# Designing a minibinder for a lipocalin-domain protein

The target is a lipocalin/cytosolic fatty-acid binding domain-containing protein from Verrucomicrobiota.

Target sequence: MKSLPTVPKVDVPRYMGKWHEVARLPMFFQRGCVQSTAEYGLKPDGTVSVTNRCQKNGRPKQVRGTATVVDAKTNAVLEVRFNEWFSVFIPRAKKGNYFIVWLAPDYSAAAVGTPNRKCLWVLARQPALPVSTYRKIVEHCRKLGFPVEKLIVEQVQER

Starting binder: NPPPLTNAELLQLLIDAPAGDPVAEFIRYFASDEEPTDEDFAMGLQQAMQALAEELEDARRAGDRRGVRRTRRKIRRAIEISRLYFRDRR

Every structure and outcome here is a computed prediction, with no laboratory measurement behind it.

## Around target P91 and its neighbors

Is F26→V/F86→Y predicted to bind more strongly or more weakly than the starting design?

Prediction: More strongly, so it becomes the current lead. In helix 2, V26 packs against target F28, which F26 only grazed. In helix 4, Y86 keeps the old ring's contact with target P91, now joined by binder F41 and Y85. Aromatic rings stack well on proline, though either substitution could explain the gain.

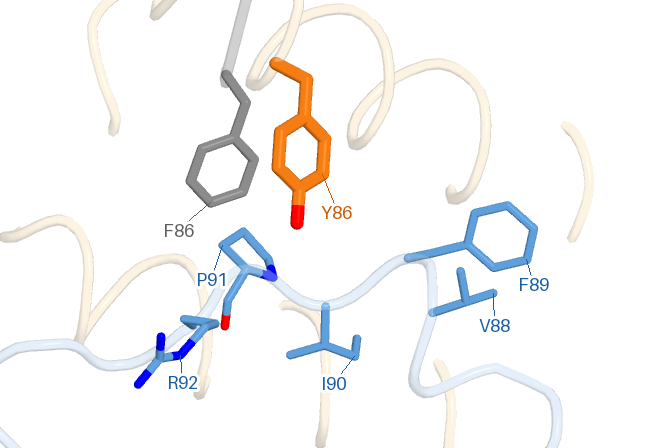
F86→Y beside target V88–R92, with the old side chain gray, the new one orange and target residues blue. Only one of the repeated predictions is pictured each time, with dashes for its possible hydrogen bonds; a bond that most other predictions lack is treated as absent in the text.

True or false: F41→K/M49→F/A53→V lowers predicted binding relative to the current lead.

Prediction: True. Along helix 3, F49 trades target W85 for F89 and I90, while V53 picks up W85. K41 loses target P91, and that lost ring packing may outweigh the additions.

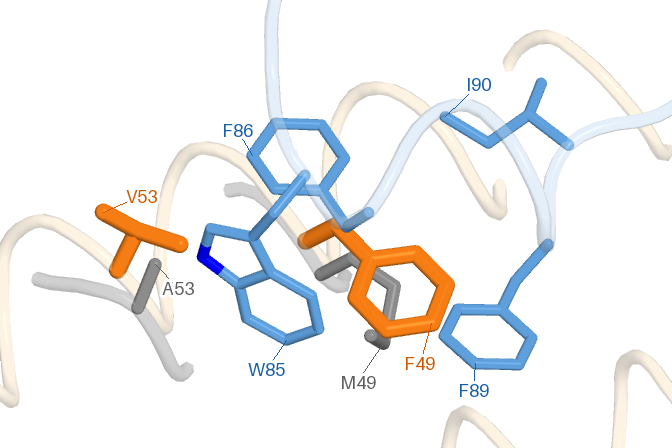
M49→F/A53→V near target W85, F86, F89 and I90.

Does E39→K/A42→L/Q47→N reduce expected affinity?

Prediction: Yes, sharply, leaving no reliable pose. In the lead, E39 hydrogen-bonds to the backbone of target K94 and K95, A42 touches target P91, and Q47 meets target F29. Charge reversal beside lysines or crowding at proline could be responsible.

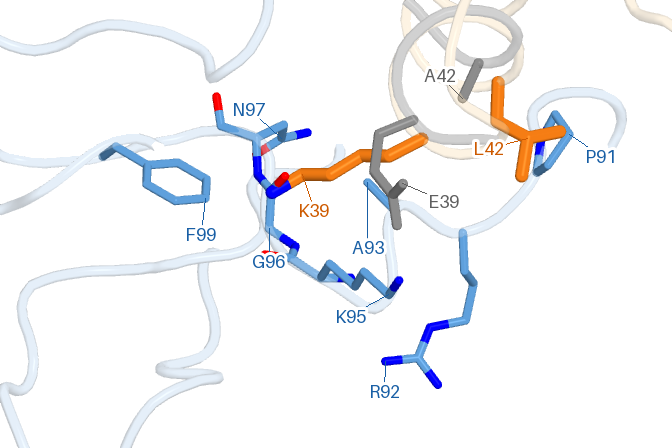
E39→K/A42→L overlaid on the earlier pose, near target P91, A93 and K95.

Does E35→K/F41→M at least match the current lead's predicted binding?

Prediction: No, it falls short. Loop residue 35 loses a backbone hydrogen bond to target K2, and M41 loses target P91. Although hydrophobic, flexible methionine may be a poor substitute for a flat ring.

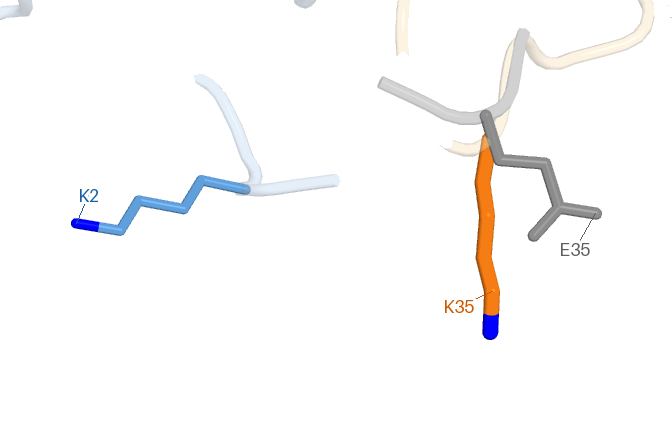
E35→K near target K2.

Is modelled binding stronger or weaker with E35→W/Q46→V/Y85→L?

Prediction: Much weaker, with no dependable pose. The substitutions alter the residue bonded to target K2, shorten the one reaching target I90 and remove a ring from target P91. Their separate costs are unknown.

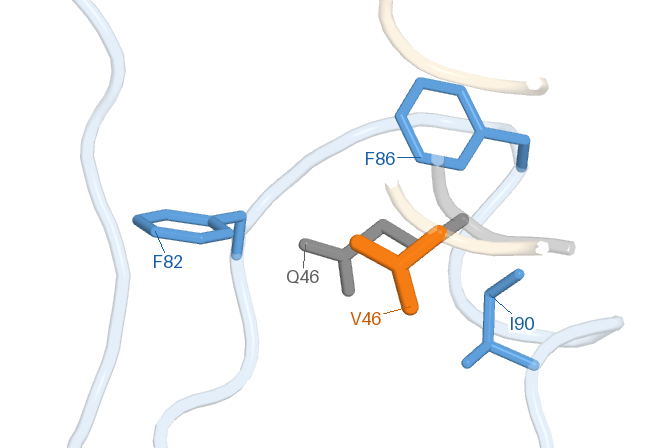
Q46→V near target F82, F86 and I90.

True or false: with E39→F/M43→Y/Y86→V, the binder is expected to bind less well than the current lead.

Prediction: True, by a wide margin. F39 leaves target A93–K95 for N97 and T114–N116, and Y43 adds target N97 and T114 to its C119 contact. The pose shifts, and both V86 and F41 lose target P91, so the new rings may be displacing the binder.

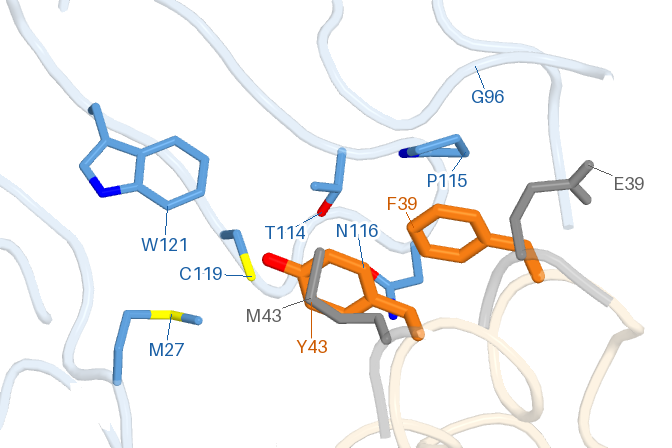
E39→F/M43→Y near target T114, P115, N116 and C119.

Does A19→P/Y86→R reduce predicted affinity?

Prediction: Yes. Loop position 19 has no lasting target contact either way. R86 swaps packing on target P91 for a hydrogen bond to the target V88 backbone, apparently a poor trade, although the proline could also affect the binder's fold.

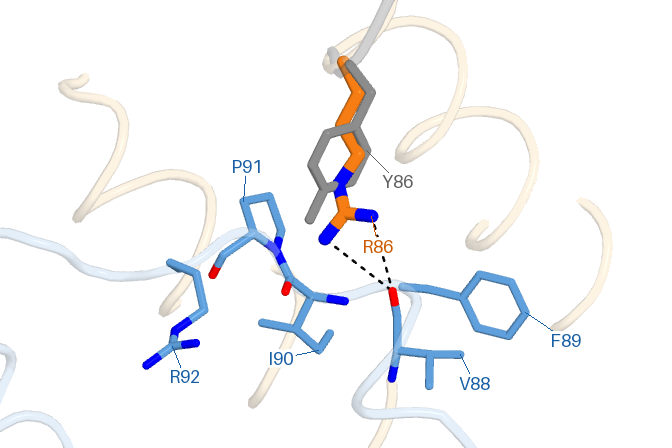
Y86→R beside target V88–R92.

## The flanks and the aromatic patch

Can F30→R/E54→R/I75→H equal the current lead's modelled binding?

Prediction: No, it falls far short, and its placement is uncertain. In the lead, F30 lies against target K118, E54 forms a salt bridge with target K56, and I75 touches target W85. Both arginines would face positive charges, making repulsion plausible.

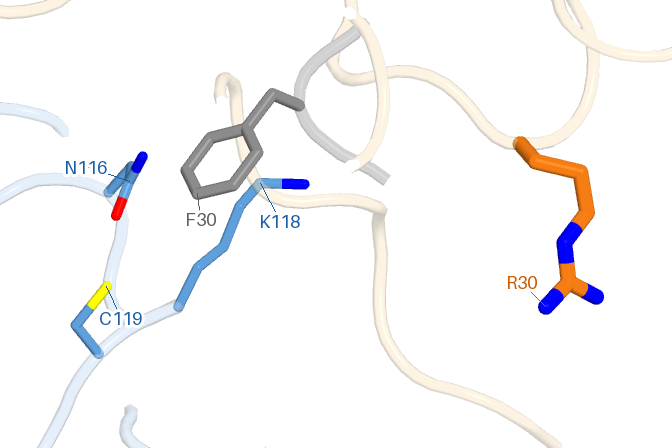
F30→R overlaid on the earlier pose, near target N116, K118 and C119.

Is F30→L/E35→F/F41→H expected to bind more strongly or more weakly?

Prediction: Far more weakly. The contacts of these positions with target K118, K2 and P91, respectively, all lapse. Binder S82 and Y85 also release target F89 and P91, suggesting that helix 4 loosens.

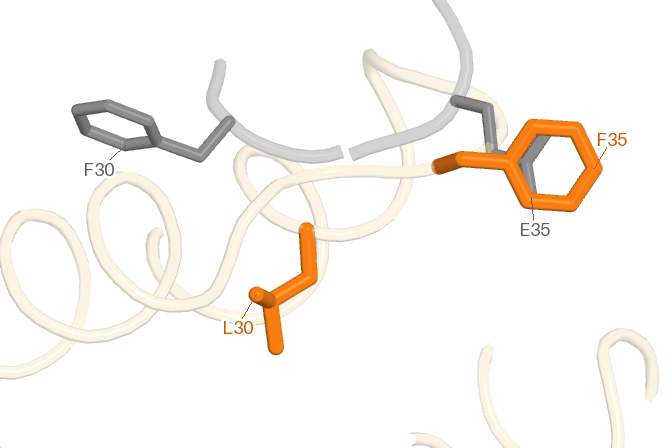
F30→L/E35→F, with the old binder overlaid on the new pose and no target residue close enough to draw.

True or false: L45→D/Q50→L leaves predicted binding below the current lead's.

Prediction: True, far below, without a trustworthy pose. In the lead, L45 rests on target I90, and Q50 on target F29 and F86. Burying aspartate against isoleucine is probably costly, though L50 is not tested alone.

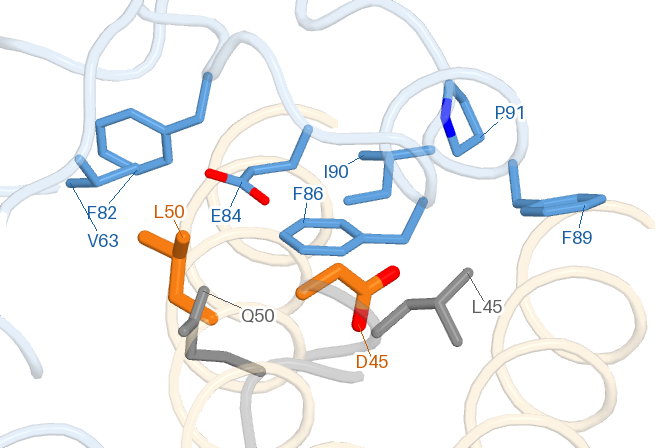
L45→D/Q50→L near target F82, F86, I90 and P91.

Does A42→I/E54→M/S82→R reduce computed affinity?

Prediction: Yes, greatly. M54 exchanges the salt bridge to target K56 for packing on target K61–V63. I42 reaches beyond target P91 to A93, and R82 keeps serine's contacts with target F89. The pose shifts, perhaps from added bulk or the lost charge pair.

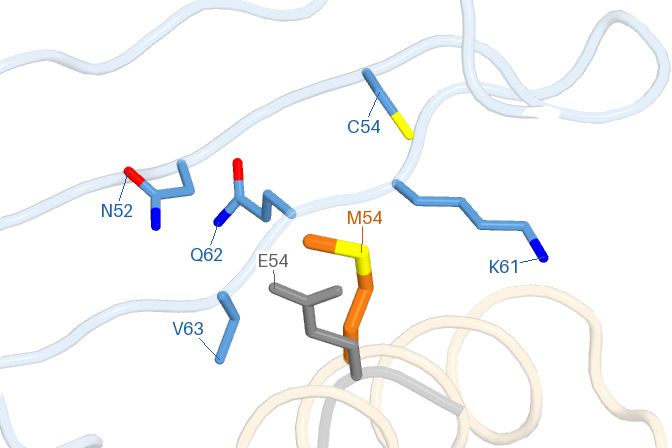
E54→M near target K61, Q62 and V63, with the old binder overlaid on the new pose.

Does F30→Y/Q50→F/R83→F reach the current lead's predicted affinity?

Prediction: Yes, and surpasses it, becoming the current lead. F50 keeps target F29 and F86 and adds V63, F82 and E84, a largely hydrophobic cluster suited to a ring. Y30 touches target C119 as well as K118, and F83 meets target F89, where arginine had no regular contact. Each may contribute.

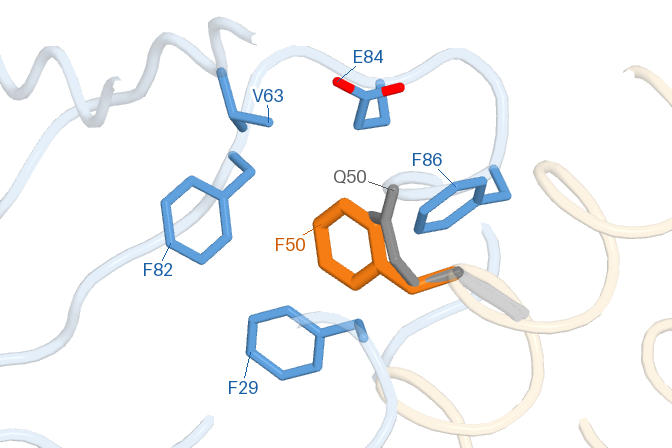
Q50→F among target F29, V63, F82, E84 and F86.

Is predicted binding stronger or weaker with F50→Q/I79→S/S82→P?

Prediction: Much weaker. Q50 gives up target V63, F82 and E84. S79 still touches target F89, but P82 loses the hydrogen bond to its backbone and lies against target P91 instead. Proline may also distort helix 4, so the drop cannot be assigned to position 50 alone.

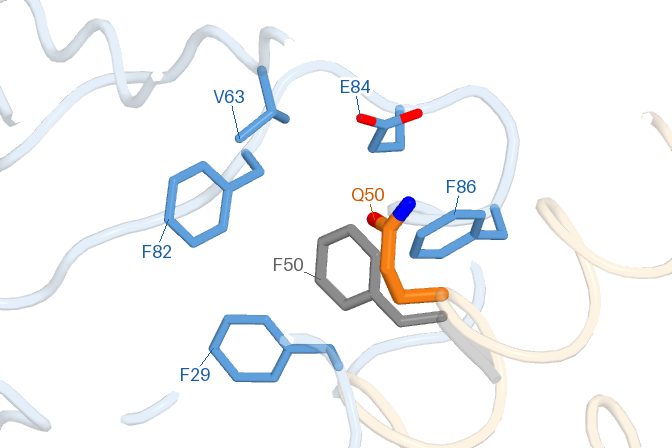
F50→Q among target F29, V63, F82, E84 and F86.

## Along the binder's third helix

True or false: A42→Y/E54→D is expected to bind less well than the current lead.

Prediction: True. D54 preserves the salt bridge to target K56. Y42 extends past target P91 to A93, while binder E39 moves from target A93–K95 to P115 and N116. The tyrosine may be crowding this end of the helix.

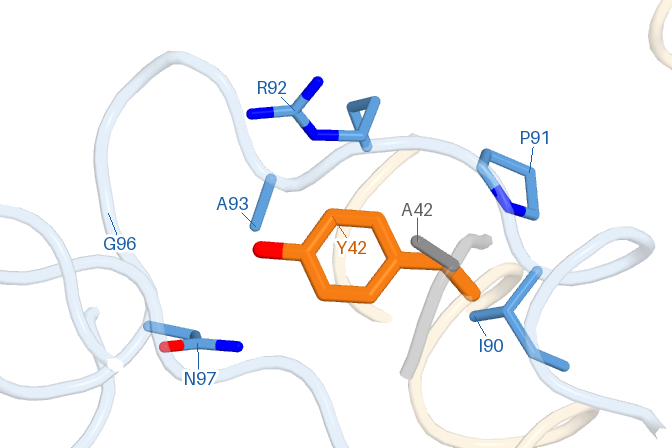
A42→Y near target P91, A93 and N97.

Does L45→A/Q47→N/F50→K reduce modelled affinity?

Prediction: Yes, severely, and no pose is convincing. The side chains facing target I90 and F29 are shortened, and a charge replaces the ring beside target F82 and F86. Lost hydrophobic packing is a likely cause.

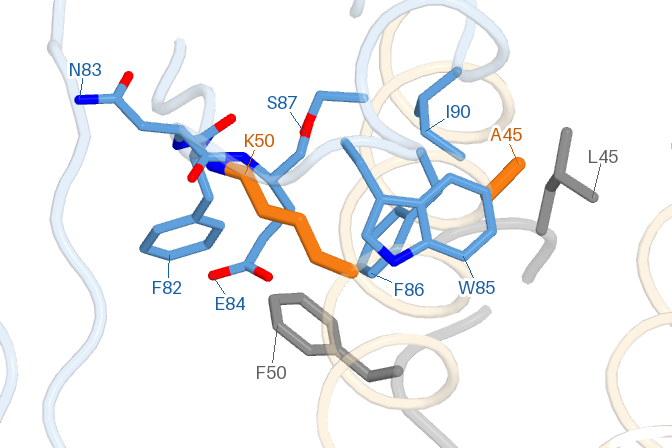
L45→A/F50→K overlaid on the earlier pose, near target F82, F86 and I90.

Is P18→M/I27→V/E39→L at least the current lead's equal in predicted binding?

Prediction: Yes, it does better and becomes the current lead. Positions 18 and 27, in helices 1 and 2, have no lasting target contact before or after. L39 leaves target A93–K95 for P115, a natural nonpolar partner. Binder D40 gains a salt bridge to target K118, and M43 packs against target T114 and C119. L39 is the likeliest contributor, but indirect effects from the other substitutions remain possible.

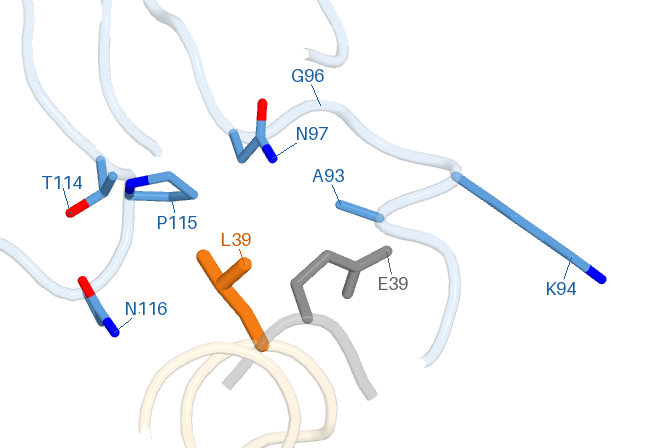
E39→L near target T114, P115 and N116.

Is expected binding stronger or weaker with F41→L/L45→S/I79→F?

Prediction: Weaker. L41 retains target P91, and F79 adds target W85 and F86 to its F89 contact. Small, polar S45 only brushes target I90 and P91, a loss that may outweigh the extra packing.

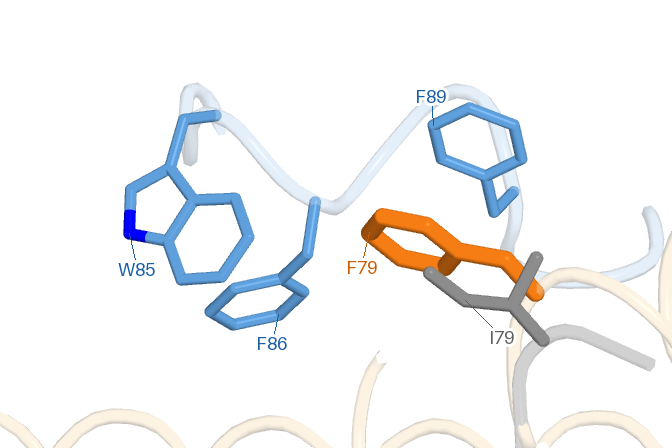
I79→F near target W85, F86 and F89.

## What the target wants

The best design carries P18→M/F26→V/I27→V/F30→Y/E39→L/Q50→F/R83→F/F86→Y. It is predicted to bind far better than the start, with a confidently modelled interface.

Final binder: NPPPLTNAELLQLLIDAMAGDPVAEVVRYYASDEEPTDLDFAMGLQQAMFALAEELEDARRAGDRRGVRRTRRKIRRAIEISFLYYRDRR

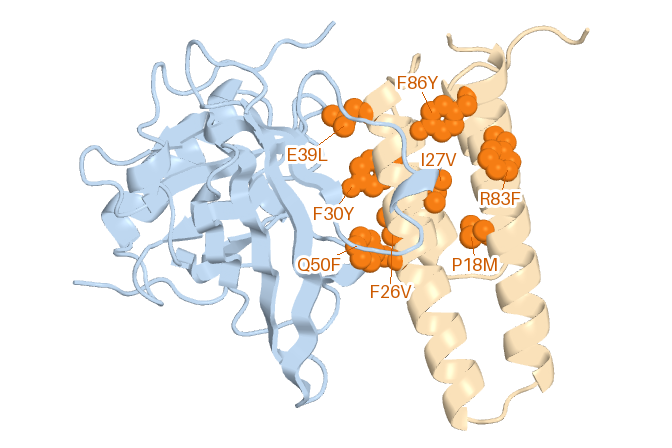
The final complex, with the target pale blue, the binder pale orange and side chains that differ from the start as orange spheres.

The predictions favor broad hydrophobic coverage, though grouped substitutions leave each position's share uncertain. Binder F50 sits among target F29, V63, F82 and F86, while L45 covers target I90. Binder F41, Y85 and Y86 surround target P91, with small A42 alongside. Binder F83 meets target F89, whose backbone hydrogen-bonds to S82.

At the edges, they favor moderate nonpolar side chains: V26 against target F28, L39 against target P115, and M43 against target T114 and C119. Target lysines suit a ring or an acid, with binder Y30 and D40 at K118 and E54 at K56.

They disfavor removing the rings around target P91, enlarging binder A42, making binder position 45 small or polar, putting proline into helix 4, and placing positive charges opposite target lysines. New contacts often fail to improve predicted binding when established ones are lost.